Editing a minibinder against porphobilinogen deaminase

The starting design is a 64-residue minibinder with three helices, modelled against porphobilinogen deaminase from Actinomycetota. All structures and binding outcomes here are computed predictions, and none comes from an experiment.

Target sequence: MRVATRRSALARAQAFQTARALAGDDAELVPLRTTADREPDKLVADFGTKGLFVDALREAVLDGDCDIAVHSYKDLPTEPVDGLVVGAVPPRADARDLLVTRDGHALSTLPRISTVGTSSERRRVQLLRARPDLQVISVRGNLDTRLRKVHEGEFDAIVVALAGLQRLYTPEEDGGVGPLGLPLHAVPLEPGECLPSPAQGALAVECRRDDAETRKRLARVEDAGARATVTAERSFLATVGGGCLAPIGALATELPGRVLELAAMLADPGRRKVLRRSLRGPIAEPERLGRELAQQMLADGGEQLVAAVQERRDREAGG

Starting design: SYEFYLNDDQKEGLEEFKKRYKDLSPNDEDKIEDIHDEYKEEVDMNPEQSDVFLFLMKQFLKSQ

Predicted starting complex, target first:
Amino acid sequence: MRVATRRSALARAQAFQTARALAGDDAELVPLRTTADREPDKLVADFGTKGLFVDALREAVLDGDCDIAVHSYKDLPTEPVDGLVVGAVPPRADARDLLVTRDGHALSTLPRISTVGTSSERRRVQLLRARPDLQVISVRGNLDTRLRKVHEGEFDAIVVALAGLQRLYTPEEDGGVGPLGLPLHAVPLEPGECLPSPAQGALAVECRRDDAETRKRLARVEDAGARATVTAERSFLATVGGGCLAPIGALATELPGRVLELAAMLADPGRRKVLRRSLRGPIAEPERLGRELAQQMLADGGEQLVAAVQERRDREAGG
Amino acid sequence: SYEFYLNDDQKEGLEEFKKRYKDLSPNDEDKIEDIHDEYKEEVDMNPEQSDVFLFLMKQFLKSQ
């Protein structure tokens, strides 16, 4: 089985995990170059907002050069592609973000006026909503640099995605975290404190729609719960608009009795406004749940919020 | 301008990349994409922003 993947260690780790579950030693990873080497004006005009990396992997599957493509689901544009299907959604990694500190604090136990480094508006607005006393300051650099800044005391904490960390770095026994083995501690942020990006921690395994043999094999790695939760979150994203510039978080949780609960937020960080809602529905109808929650939030101030963020962004780009 | 797709945090991330990795070979695609994944995680890129950011990283390295 030939598996299309990006060249990063994270993408190869995701593809390798999936490939071993499907085919064992018969799996061949095929790392592919992105189409980002083309002139961007032509590429953007040709593809609109469909994503450069995904197009290369999708082309290899459509052309028969590969049998499957493994993606981080949050990296996929919401627009479908003719001739492809998401043939499997494997068991989802933990979708939560992590709070990384020297002393192992949860968000609730951080000392008053602690400094938290993040350059994510989604994380910033939610942290300040939960702890208005925090000093949330932009942080720059790769993961090693950010972890070192916490270790050296420039920040009291940073925030990282748990799923990315788990797939790339083995946690040290007794609290070592990250590639440098620094004596730091990572504590999950709860969904009530910080909703993750839609589909965070999930993989999408794409194959050709007409490849019946591959689709049958993909059933071995399908997780119906993971598919339902991700479908609700992505339907919310698609209904708001896949290119939305407003900070967005979403997480669906499976509840007893075949029920999903979808929690989502939209924010305007310039006005320090957060719109957060949840909705429950049947696990059998995850697309409807995502669409209905998005429609409710858009109708209840979300449309104006998204428009205001877009207008502010357009002025800043012009200025 | 391709920077039109990026917000201020993403633009600052790109400038930090240029300072930190100016000597990285444009042919070390594995490492380039590792670095891209780290920035993508920190600054919350949508798919279009992610593609533009990677393109600008590669363009800078080729220009060195």
């Amino acid at each position: 089985m030939r598996v299309a993947t990006r060249r990063s260690a994270l993408a190869r780790a995701q593809a390798f995990q999936t490939a071993r579950a499907l085919a064992g030693d018969d799996a061949e990873l095929v790392p592919l170059r992105t189409t980002a080497d083309r002139e961007p004006d032509k590429l953007v005009a040709d593809f609109g907002t469909k994503g450069l990396f995904v197009d290369a992997l999708r082309e290899a599957v459509l052309d028969g050069d590969c049998d499957i493509a493994v993606h981080s689901y949050k990296d996929l544009p919401t627009e479908p592609v003719d001739g492809l299907v998401v043939g499997a959604v494997p068991p989802r990694a933990d979708a939560r973000d992590l709070l990384v500190t020297r002393d192992g604090h949860a968000l609730s136990t951080l000392p008053r006026i602690s400094t938290v480094g993040t350059s994510s508006e989604r994380r910033r607005v939610q942290l300040l909503r939960a702890r208005p006393d925090l000093q949330v300051i932009s942080v720059r650099g790769n993961l090693d640099t950010r972890l070192r800044k916490v270790h050296e005391g420039e920040f009291d904490a940073i925030v990282v995605a748990l799923a990315g960390l788990q797939r790339l770095y083995t946690p040290e026994e007794d609290g070592g975290v990250g590639p440098l083995g620094l004596p730091l501690h990572a504590v999950p942020l709860e969904p009530g404190e910080c909703l993750p990006s839609p589909a965070q921690g999930a993989l999408a395994v794409e194959c050709r729609r007409d490849d019946a043999e591959t689709r049958k094999r993909l059933a071995r790695v399908e997780d119906a719960g993971a598919r339902a939760t991700v479908t609700a979150e992505r339907s919310f994203l698609a209904t708001v608009g896949g290119g939305c510039l407003a900070p967005i978080g979403a997480l669906a949780t499976e509840l007893p009795g075949r029920v999903l609960e979808l929690a989502a937020m939209l924010a305007d960080p310039g006005r320090r406004k957060v719109l957060r809602r949840s909705l429950r529905g049947p696990i059998a109808e995850p697309e409807r749940l995502g669409r209905e929650l998005a429609q409710q939030m858009l109708a209840d101030g979300g449309e104006q919020l998204v428009a205001a963020v877009q207008e502010r962004r357009d002025r800043e780009a012009g200025g | 301008s391709y920077e039109f797709y990026l917000n201020d945090d993403q633009k600052e991330g790109l400038e930090e990349f240029k300072k930190r990795y100016k000597d990285l070979s444009p042919n070390d695609e594995d490492k380039i994409e590792d670095i891209h994944d780290e920035y993508k995680e920190e600054v919350d890129m949508n798919p279009e922003q992610s593609d533009v950011f990677l393109f600008l990283m590669k363009q800078f390295l080729k220009s060195q």

The binder's acidic second helix makes most of the contact, facing the target's Arg6, Arg7, Arg123 and Arg146. The first helix lies by target Ser138 and Arg140, and the third reaches target Pro40 and Pro77. Each round edits the parent sequence, meaning the best design so far.

Binder Asp34, in the second helix, hydrogen-bonds to the backbone of target Ala9. Is predicted binding worse or better with D34Y? Worse. Tyrosine only grazes target Ser8, and the backbone bond is gone. A bulky ring probably cannot replace a short hydrogen-bond acceptor so close to the target's main chain.

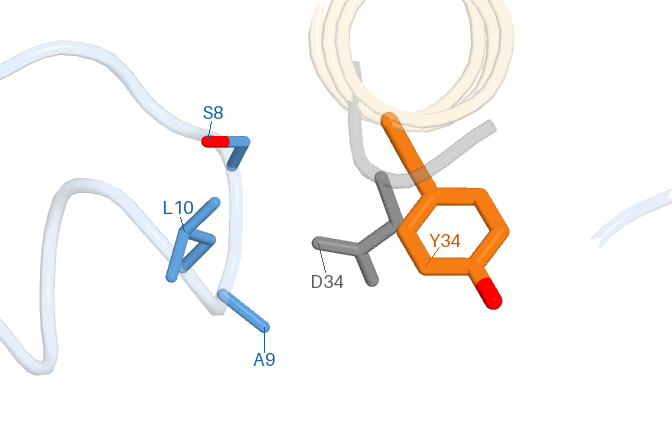
D34Y beside target Ser8, Ala9 and Leu10, with the old side chain gray, the new one orange and target residues blue. Throughout, dashed lines are the polar contacts of just the one model drawn; some don't hold up in repeat predictions, and the text doesn't count them.

In the first helix, binder Glu12 forms a salt bridge with target Arg140. Would you expect E12W to help the binder engage the target? No, modelled engagement seems unaffected, and Glu12 stays. Tryptophan lies against target Ser138, Val139 and Arg140, so added surface contact may roughly repay the lost charge pair.

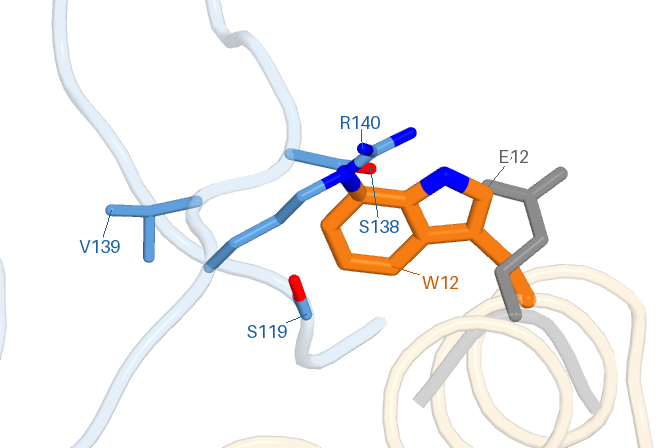
E12W with target Ser119, Ser138, Val139 and Arg140.

Consider F4K, in the binder's opening loop, where Phe4 rests on target Ala317. Does it raise, lower or preserve predicted binding? It preserves it, and the parent sequence stands. Lysine only brushes target Arg313 and Ala317, which suggests that the ring's contact contributes little.

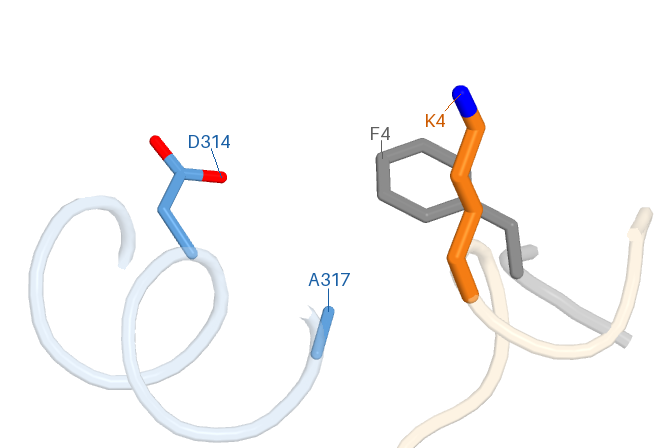
F4K with target Asp314 and Ala317.

Binder Tyr2, in the same loop, makes faint contact with target Pro40. If you need a binder at least as good as the parent sequence, does Y2L clear that bar? Yes, it is predicted to surpass it, and the edit is carried forward. Leucine settles against target Val44, although binder Glu42 loses contact with target Thr118 and Ser119. A branched aliphatic side chain likely fits this nonpolar spot better than the larger, more polar tyrosine.

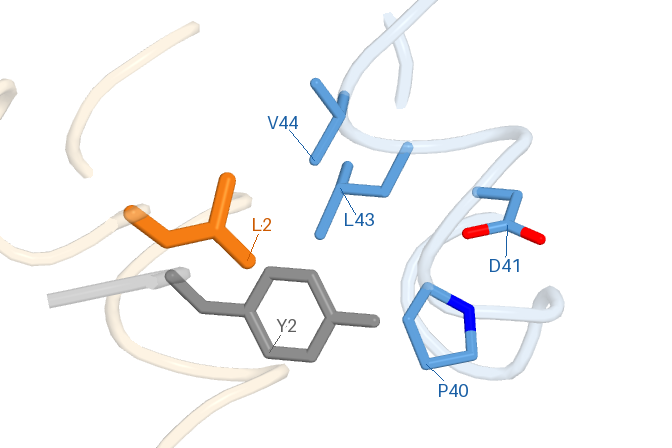
Y2L with target Pro40, Asp41, Leu43 and Val44.

D34P returns to the binder aspartate that bonds to the backbone of target Ala9. Is this variant predicted to bind less well than the parent sequence? Yes, far less well. Proline scarcely reaches target Ser8, and salt bridges from binder Asp9 to target Arg124 and from binder Asp30 to target Arg12 disappear. Like tyrosine, it gives up the backbone bond, and it probably distorts the helix too, which would explain the larger loss.

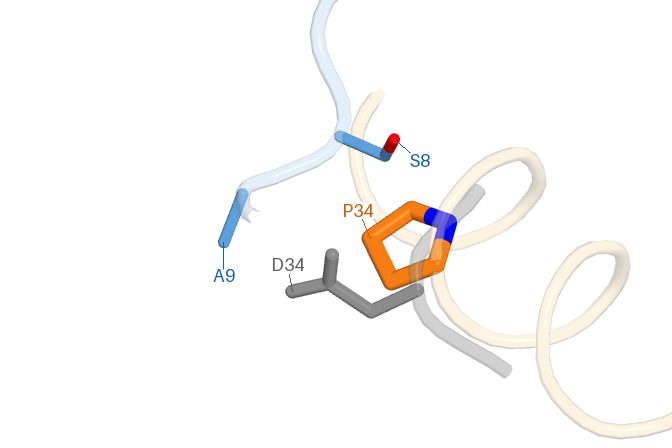
D34P with target Ser8 and Ala9.

Binder Asp44, in the loop after the second helix, hydrogen-bonds to target Ser120 and Ser197 and pairs with target Arg122. Is computed binding worse or better with D44H? Far worse. The variant cannot be placed reliably on the target, so its contacts are unknown. Histidine is larger and lacks the negative charge, and presumably cannot sustain this polar network.

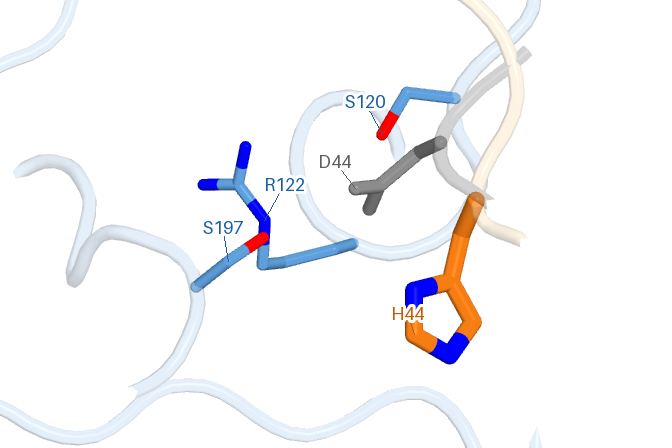
D44H with target Ser120, Arg122 and Ser197.

Binder Glu41, in the second helix, forms a salt bridge with target Arg123 and a hydrogen bond to the backbone of target Ala161. Would you expect E41R to help? No, it is predicted to hinder engagement, so Glu41 stays. Arginine makes neither interaction and only skims target Leu10, Arg123, Ala163 and Gly164. The likely problem is a positive charge in a site suited to a carboxylate.

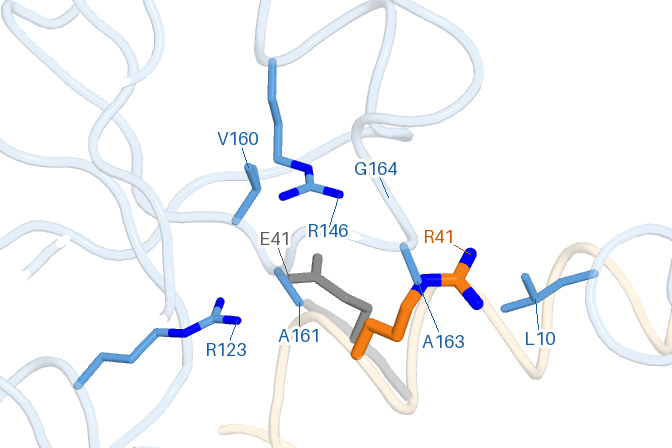
E41R with target Leu10, Arg123, Ala161 and their neighbours.

Consider Y5L, where the binder's loop residue Tyr5 leans on target Phe47. Does it raise, lower or preserve modelled binding? It preserves it, and is not kept. Leucine still meets Phe47, and its backbone hydrogen-bonds to target Arg313. Either side chain seems to offer enough nonpolar surface.

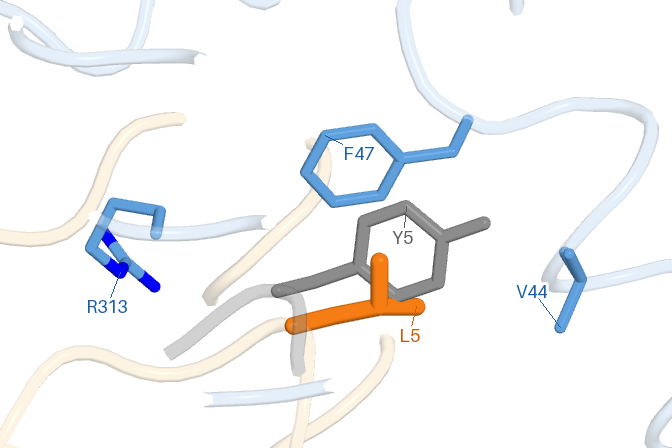
Y5L with target Val44, Phe47 and Arg313.

Early in the second helix, binder Glu29 pairs with target Arg7 and Arg33 but also sits near the target's negative Asp37. Is E29L at least as good as the parent sequence? Yes, it is predicted to match it, though it does not replace it. Leucine lies along both arginines, and binder Arg20 gains a hydrogen bond to target Thr145. These contacts, with the removal of a charge near Asp37, may offset the lost salt bridges.

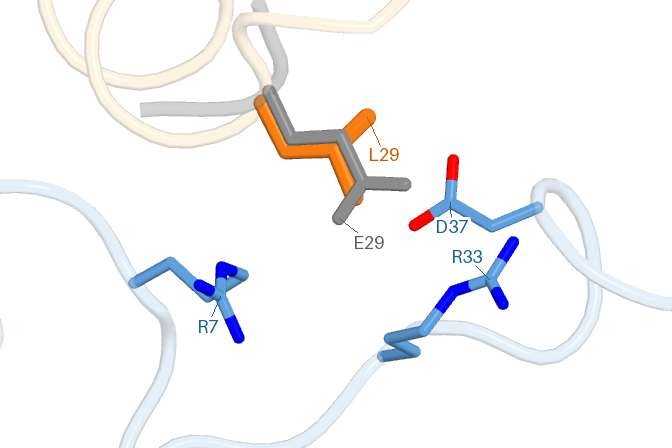
E29L with target Arg7, Arg33 and Asp37.

Binder Val43, at the end of the second helix, hardly reaches target Ser119 and Ser120. Does the V43Y variant bind less well than the parent sequence? No, it is predicted to bind better, and it becomes the new parent. Tyrosine rests against Ser119, and binder Glu42 regains its hydrogen bond to that residue's backbone. The longer side chain probably fills space that valine leaves open.

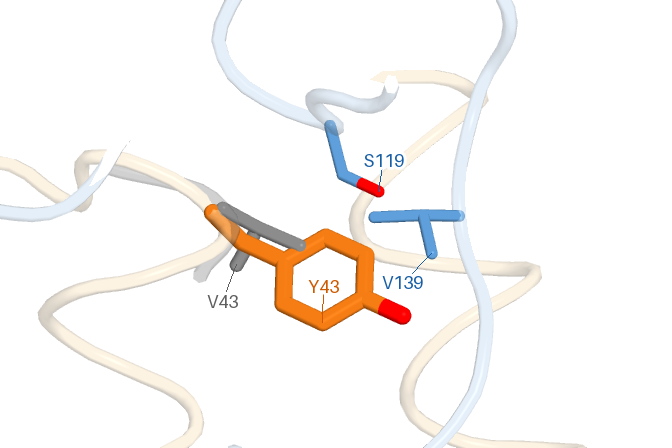
V43Y with target Ser119 and Val139.

In the third helix, binder Glu48 sits against target Gly48. Is predicted binding worse or better with E48T? Neither, and the parent sequence is unchanged. The shorter threonine keeps only a light touch on the glycine, so that contact appears to matter little.

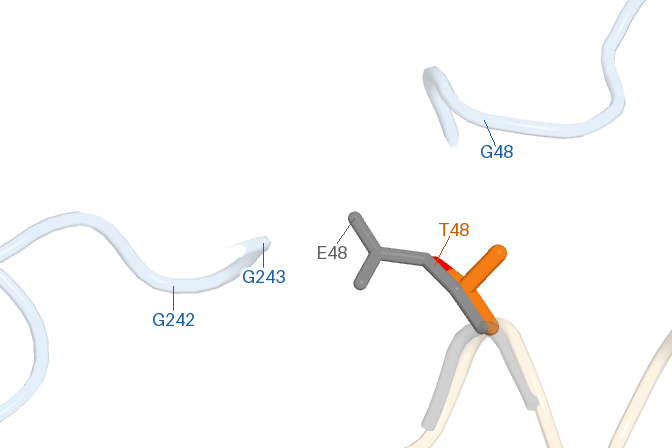
E48T with target Gly48, Gly242 and Gly243.

Binder Glu33, in the second helix, hydrogen-bonds to the backbone of target Arg7 and Ser8 and touches target Phe53. Would you expect E33Y to help? No, computed engagement seems unaffected, and Glu33 stays. Tyrosine lies against target Arg6, Arg7, Ser8 and Arg33, and hydrogen-bonds to target Asp37 and the backbone of target Thr34. This looks like an even trade of interactions.

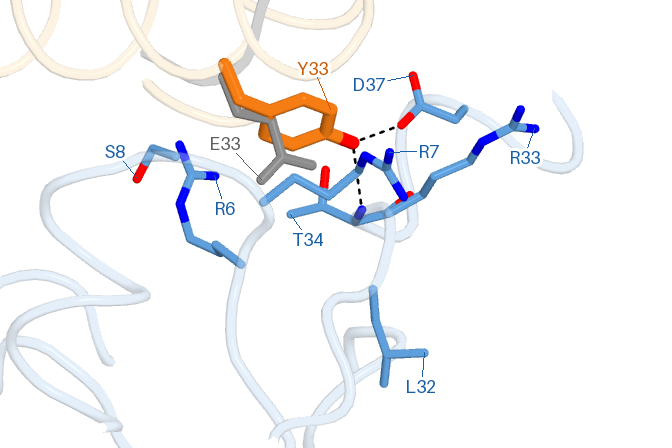
E33Y with target Arg6, Arg7, Ser8, Arg33, Thr34 and Asp37.

Consider D51E, in the third helix, where binder Asp51 touches target Gly51 and bonds to the backbone of target Leu52. Does it raise, lower or preserve predicted binding? It preserves it, and is not adopted. Glutamate reaches target Phe53 and forms a salt bridge with target Arg6, while binder Asp37 loses its own bridge to that arginine. Arg6 may simply be changing partners.

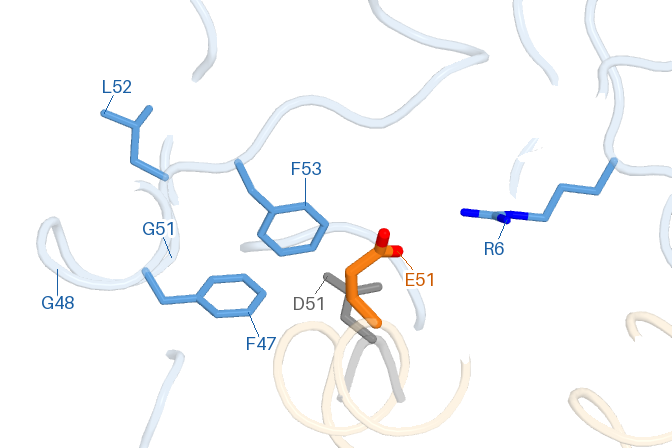
D51E with target Arg6, Gly51, Leu52 and Phe53.

Binder Glu42, in the second helix, hydrogen-bonds to target Ser119 and forms a salt bridge with target Arg146. Does E42Q clear the bar set by the parent sequence? Yes, it is predicted to surpass it, and the edit is kept. Glutamine stays against Arg146 and hydrogen-bonds to the backbone of target Val139. An amide can donate hydrogen bonds as well as accept them, which may suit this stretch of backbone well enough to outweigh the lost salt bridge.

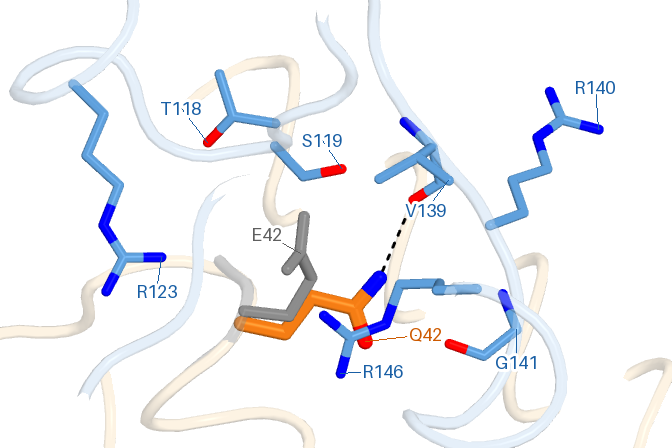
E42Q with target Ser119, Val139, Arg146 and their neighbours.

Binder Glu48 now lies only loosely by target Phe47, Gly48 and Gly243. Does the E48K variant bind less well than the parent sequence? No, it is modelled to bind about as well, and Glu48 stays. Lysine finds no lasting contact with the target. Together with the threonine result, this suggests a peripheral position that is indifferent to charge.

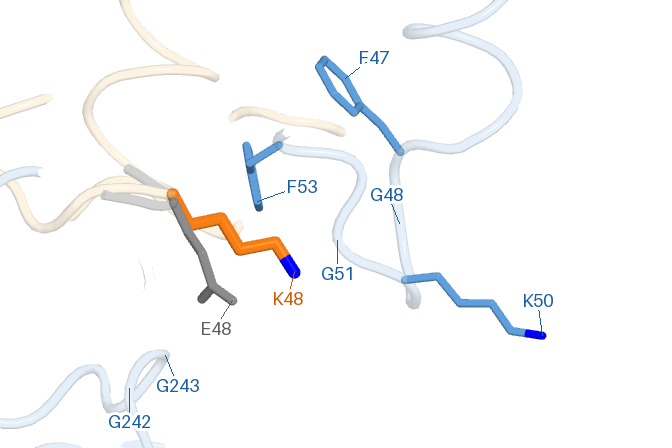
E48K with target Phe47, Gly48, Lys50 and Gly243.

The best design overall is Y2L/E42Q/V43Y. It is predicted to bind far better than the starting design, and its interface is modelled with confidence.

Final sequence: SLEFYLNDDQKEGLEEFKKRYKDLSPNDEDKIEDIHDEYKEQYDMNPEQSDVFLFLMKQFLKSQ

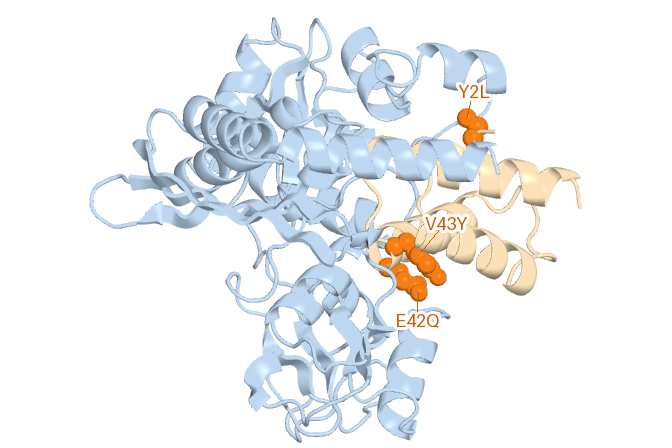
The whole final complex, with the target pale blue, the binder pale orange and the side chains that differ from the start shown as orange spheres.

What, then, does this target want from a binder? The predictions favor acidic side chains at the positions that appear to carry the interface: binder Asp34 at the backbone of target Ala9, binder Glu41 at target Arg123 and Ala161, and binder Asp44 among target Ser120, Arg122 and Ser197. Binder Asp9, Asp30 and Asp37 also pair with target arginines, though no round tests them.

Around this core, the predictions favor an aliphatic leucine at binder position 2 against target Val44, a neutral amide at 42 by target Val139, and a larger aromatic tyrosine at 43 against target Ser119. Binder positions 4, 5, 12, 29, 33, 48 and 51 tolerate the replacements tried, without clear gain. The predictions argue against a bulky ring at binder position 34, a positive charge at 41 and, most strongly, proline at 34 or histidine at 44.